Lessons from editing a minibinder against a LexA DNA-binding domain

The target was a LexA repressor DNA-binding domain-containing protein from Bacillales.

Target sequence: MLTRRQREVLDAIITFTQENNYPPTVREIGSMIGSKSPSTVQDLLKKLKRKGFVTWEPKIPRTIRIIKRIERRVKHGTRGKEPDYRVC

Starting binder sequence: PSLSAIQSSVAPQLMALMKLGFALEQKVKSGESVSEEDLKTLKQKRDRMKKSVKEAKKAGLEQADFYAEMLKRTEARIKIIEKLQKEVEANQ

The two are predicted to dock like this:
Amino acid sequence: MLTRRQREVLDAIITFTQENNYPPTVREIGSMIGSKSPSTVQDLLKKLKRKGFVTWEPKIPRTIRIIKRIERRVKHGTRGKEPDYRVC
Amino acid sequence: PSLSAIQSSVAPQLMALMKLGFALEQKVKSGESVSEEDLKTLKQKRDRMKKSVKEAKKAGLEQADFYAEMLKRTEARIKIIEKLQKEVEANQ
């Protein structure tokens, strides 16, 4: 179960990556979700990582990857056909 | 207006602008025509964001440079959409 702020972080990662073709930094995520504090964003990211939604390489910028997507539609039994952000 | 209020206004505008821009670009890249209404909506969001970025810069918001850069990328995306839309229309 994701909190609203956790969902906003995940959405920001997806949206930024779609626009720019590379993942955002912690500061850029903060700017996109309206947070003043990098530590707040880092805590949200750690919770998302613990829950299996994202991962990254410590100390290397722009390495955040989506592991697990939030399913958006369940009508008609279809799975989302949106871009897969999982890393193989 | 306070810095917090400005950031609270600009951040969701950026998200909406980027989401719509991506959706319309994918539509036109697939050969599907983008409606005049959708393109107008995207440009209205761009214009609103431009005004908000100007206000953010005037107020000294630290993140204003980030928002301005994202706006610049969206403006470039709109030009790409318009170019591809002309090609879609020429092929109909």

All structures and effects on binding described here were a model's computed estimates, and none was measured.

The predicted consequence of F22L was much weaker binding. In the binder's first helix, F22 had rested against target Q18, and with leucine the model could not place the binder reliably. That contact alone did not explain so large a loss.

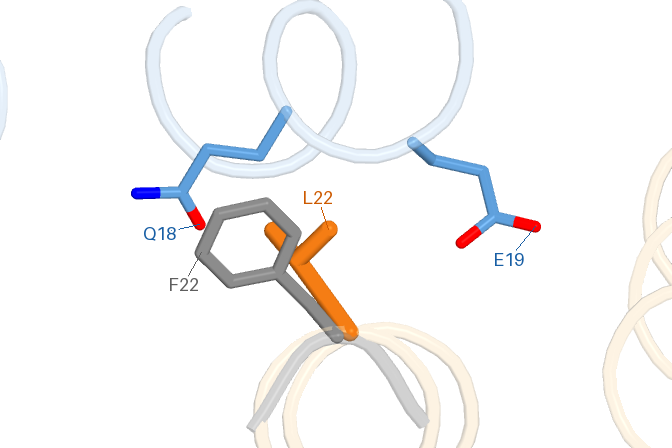
F22L overlaid on the parent's pose near target Q18 and E19, with the old side chain gray, the new one orange and target residues blue. Here and below, any dashes link polar atoms that lie close in one sampled model; the text counts only contacts that most of the models share.

Introduced into the parent sequence, F66A produced a large predicted loss in binding. F66, in the binder's third helix, had nestled against target F16, E28, S31 and M32. Alanine left no dependable pose, probably because a methyl group could not cover this partly hydrophobic patch.

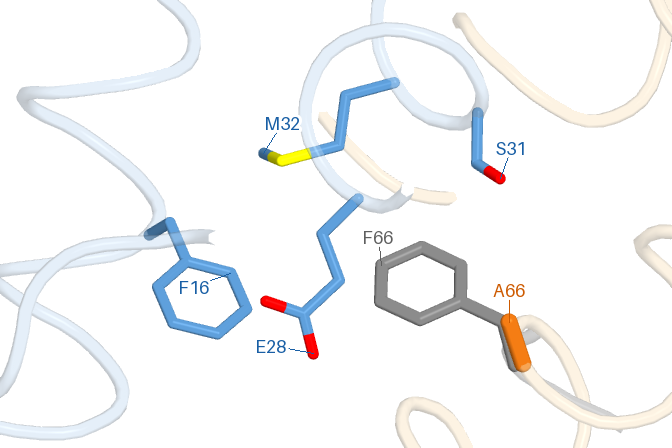
F66A with target F16, E28, S31 and M32.

With S8R, the binder was expected to bind about as before. S8, in the first helix, had no lasting contact with the target, and arginine only grazed target G34. The edit was not kept.

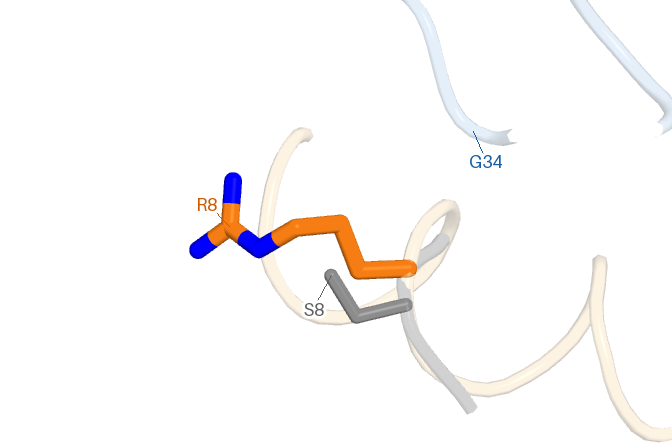
S8R with target G34.

The binder with M18F was predicted to bind less avidly than the parent sequence. Both side chains lay against target T15, E19 and M32, and binder K19 gained contact with target T15. The contacts did not explain the loss, though a rigid ring may have fitted less well than flexible methionine.

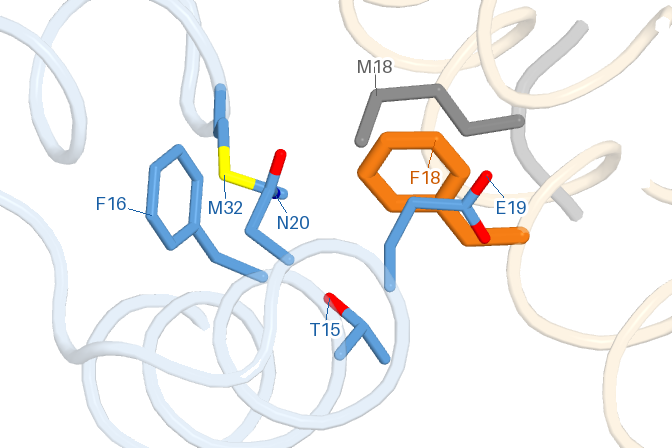
M18F with target T15, F16, E19, N20 and M32.

What Q63N, F66T and R73Y did to modelled binding was weaken it greatly. In the third helix, Q63 had touched target S31, F66 had covered the patch around target M32, and R73 had hydrogen-bonded to target N20 and Y22. The mutant's placement was uncertain. Losing the F66 ring might have sufficed, as with F66A, but the edits were not separated.

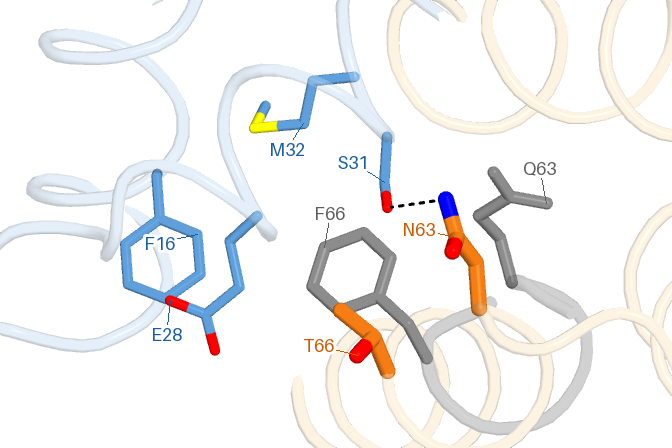
F66T and Q63N with target F16, E28, S31 and M32.

With A11K, the modelled complex seemed far more loosely bound. Binder A11 had brushed target S31, M32, I33 and G34, and lysine gave no reliable arrangement. A long, charged side chain probably suited this close approach poorly.

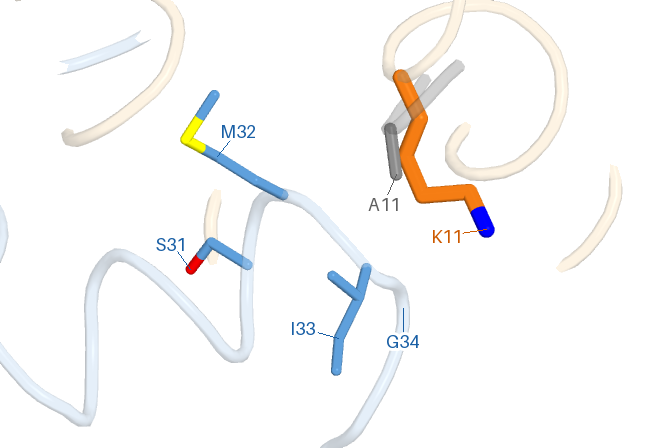
A11K with target S31, M32, I33 and G34.

The expected consequence of K19G, E62V and R73M was sharply weakened binding. Binder K19 had formed a salt bridge with target D11, and E62, in a binder loop, another with target R27. These and the hydrogen bonds of R73 were beyond the new side chains, and no clear pose emerged. The blame could not be assigned to one edit.

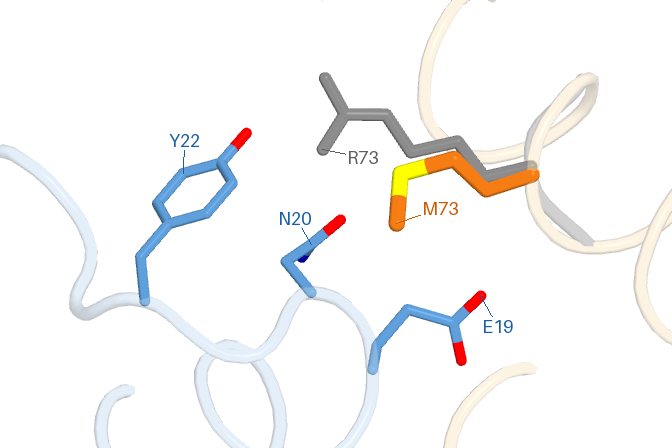
R73M overlaid on the parent's pose near target E19, N20 and Y22.

Together, M15Q, F22Y and Y67F produced a steep fall in predicted binding. Binder M15 had lain against target D11, A12, T15 and M32, while binder Y67 had hydrogen-bonded to the backbone of target S31. The mutant, which lacked a trustworthy pose, made position 15 polar and removed the hydroxyl at 67. Either change, or the hydroxyl added at 22, could have mattered.

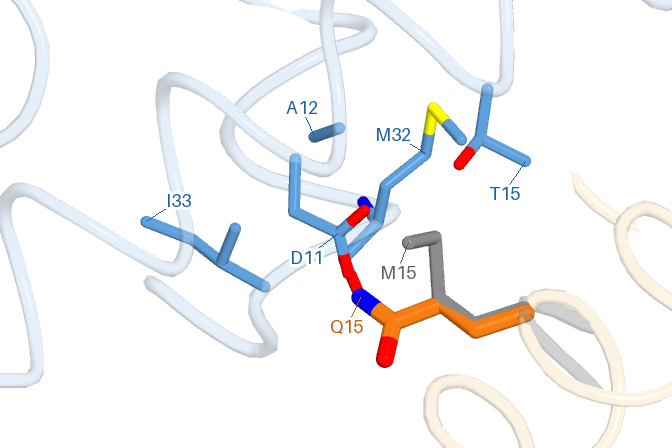
M15Q overlaid on the parent's pose near target D11, A12, T15, M32 and I33.

With R73V, the binder was expected to hold the target less avidly. Valine touched target E19 but could not replace arginine's hydrogen bonds to target N20 and Y22. This suggested that the site favored a long hydrogen-bond donor.

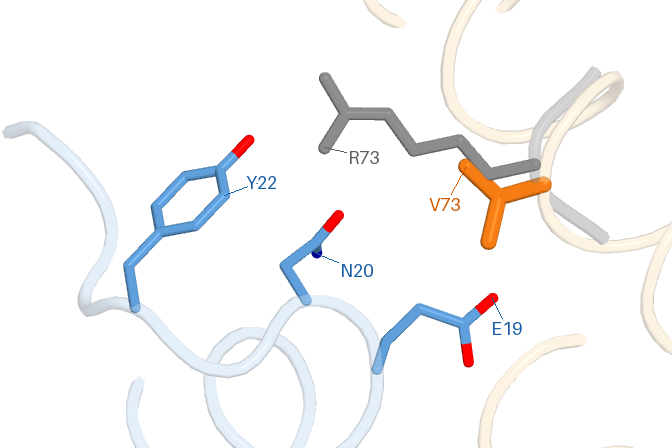
R73V with target E19, N20 and Y22.

The A11R mutant was predicted to bind less avidly than the parent sequence. Arginine pressed against target M32, I33 and G34, and binder T74 gained a hydrogen bond to target E19. However, binder Q7, M15 and Y67 lost their packing with target G34, A12 and S31, respectively. As with lysine, extra bulk apparently disturbed the fit.

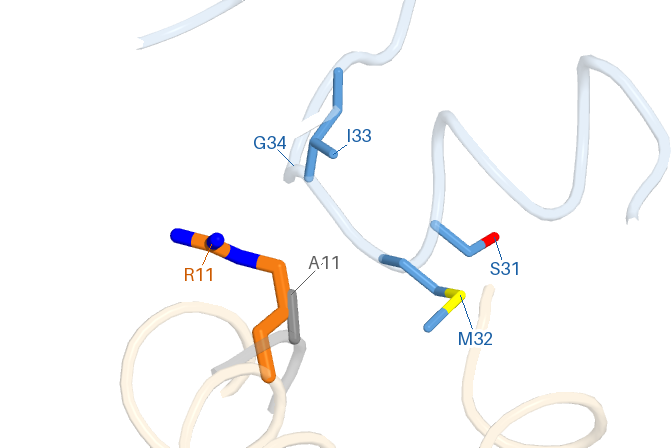
A11R with target S31, M32, I33 and G34.

What R77K did to predicted binding was strengthen it. In the third helix, lysine retained arginine's salt bridge to target E19 while no longer packing against that residue. The contacts offered no clear reason for the gain. This mutant became the parent sequence.

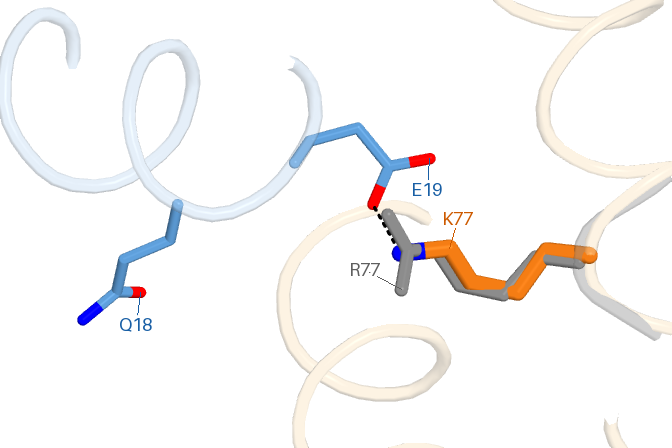
R77K with target Q18 and E19.

With M70Y, the computed complex seemed more tightly bound. In the parent, binder M70 had only skimmed target F16 and N20. Tyrosine lay against target E19 and hydrogen-bonded to N20, which presumably outweighed the loss of the bond from binder R73 to target Y22. M70Y joined R77K in the parent sequence.

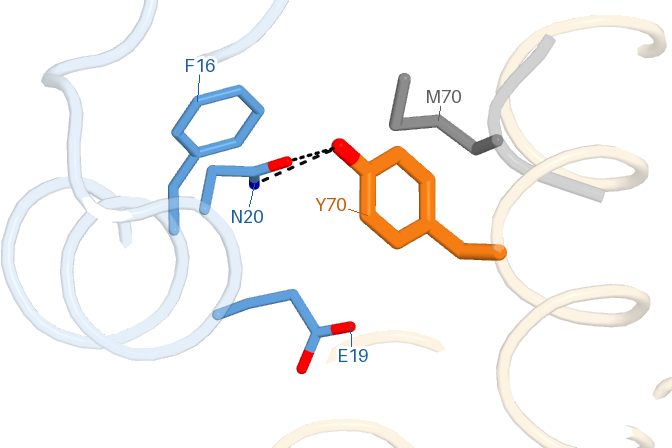
M70Y with target F16, E19 and N20.

The modelled consequence of Y67D was much weaker binding. Binder Y67 had both touched target S31 and bonded to its backbone, whereas aspartate made no lasting contact, probably being too short and unable to donate that bond. Binder Q7 also left target G34, and new packing between binder Y70 and target N20 did not compensate.

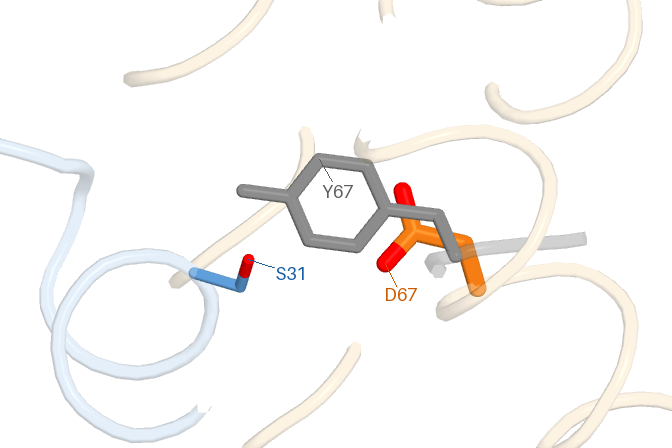
Y67D with target S31.

Introduced into the parent sequence, M15Y produced a large predicted loss in binding. Tyrosine touched and hydrogen-bonded to target D11 but gave up methionine's contacts with A12, T15 and M32. Binder K19 also lost its salt bridge to target D11. Although binder S4 reached target K36 and binder Y70 met target N20, the nonpolar fit and the salt bridge were apparently worth more.

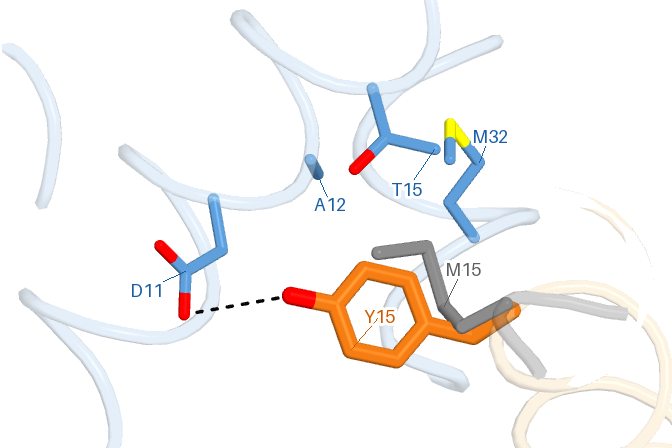
M15Y with target D11, A12, T15 and M32.

With F22T, the binder was expected to bind much as before. Threonine only lightly touched target Q18 and E19, so the ring's contact with Q18 seemed dispensable in this parent, leaving the earlier F22L result unexplained. The edit was not carried forward.

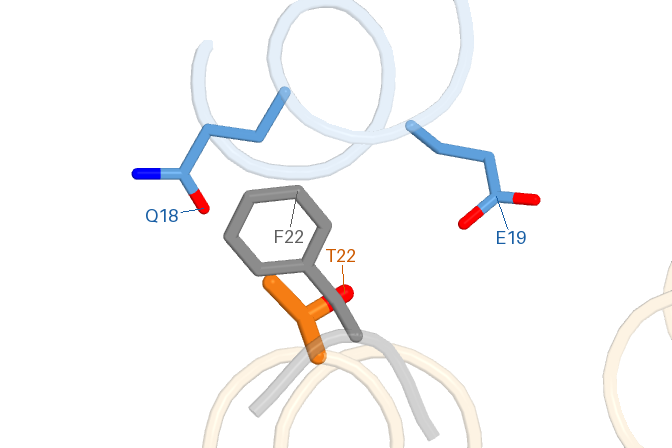
F22T with target Q18 and E19.

The binder with K77D was predicted to bind far less avidly than the parent sequence. Lysine had paired with target E19, and with aspartate the model settled on no convincing pose. Like charges probably repelled where opposite ones had attracted.

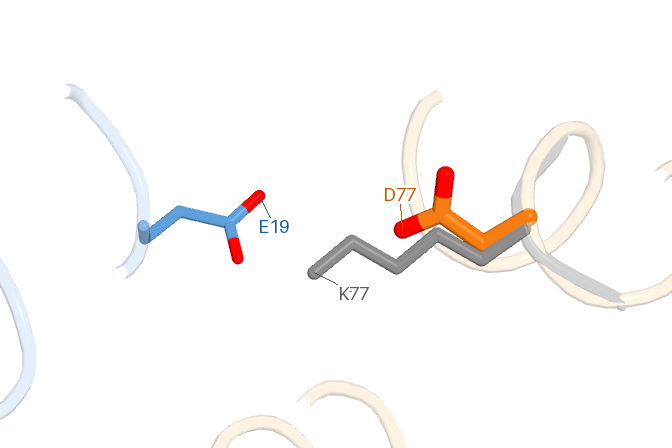
K77D overlaid on the parent's pose near target E19.

What F22L, E69K and T74Q did to computed binding was strengthen it, and all three were kept. Binder L22 reached target E19 as well as Q18, and Q74 hydrogen-bonded to E19 where threonine had made no lasting contact. Position 69 stayed clear of the target. Binder Y70 gained packing with target F16 and N20, and binder K19 with target T15, while binder F66 left target F16. No edit could be credited alone. Since F22L by itself had fared badly in the starting design, its effect seemed to depend on the surrounding sequence.

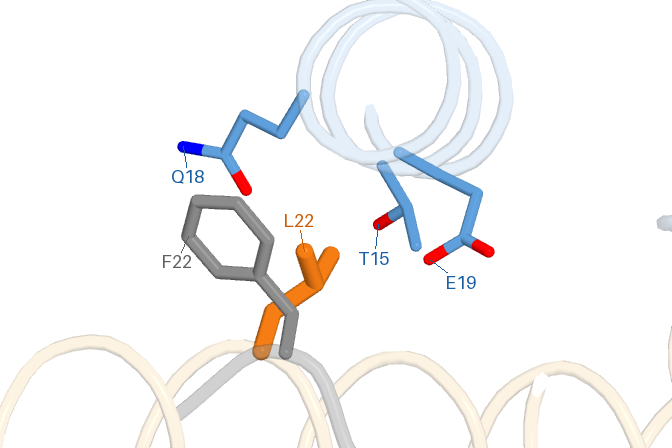
F22L with target T15, Q18 and E19.

This mutant was the best overall. It carried F22L, E69K, M70Y, T74Q and R77K, had a confidently modelled interface, and was predicted to bind far better than the starting design.

Final binder sequence: PSLSAIQSSVAPQLMALMKLGLALEQKVKSGESVSEEDLKTLKQKRDRMKKSVKEAKKAGLEQADFYAKYLKRQEAKIKIIEKLQKEVEANQ

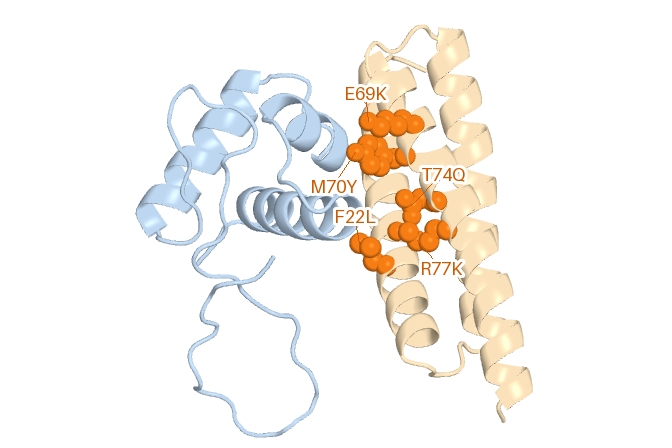
The whole final complex, with the target pale blue, the binder pale orange and the side chains that differ from the start as orange spheres.

Overall, the predictions favored a nonpolar center around target M32, covered by flexible methionines at binder positions 15 and 18 and a phenylalanine at 66. Beside it, they favored a small alanine at 11 and a tyrosine at 67 to reach the backbone of target S31. Around target E19 and N20, they favored hydrogen-bond donors and positive charge, supplied by binder Y70, R73, K77 and possibly Q74. The salt bridges from binder K19 to target D11 and from binder E62 to target R27 remained in the best design, though neither residue was edited alone. Position 8 tolerated arginine, and the preference at 22 appeared to depend on context.

The predictions argued against long basic side chains at binder position 11, aromatic rings at 15 or 18, short side chains at 66, 67 or 73, and a negative charge at 77 facing target E19.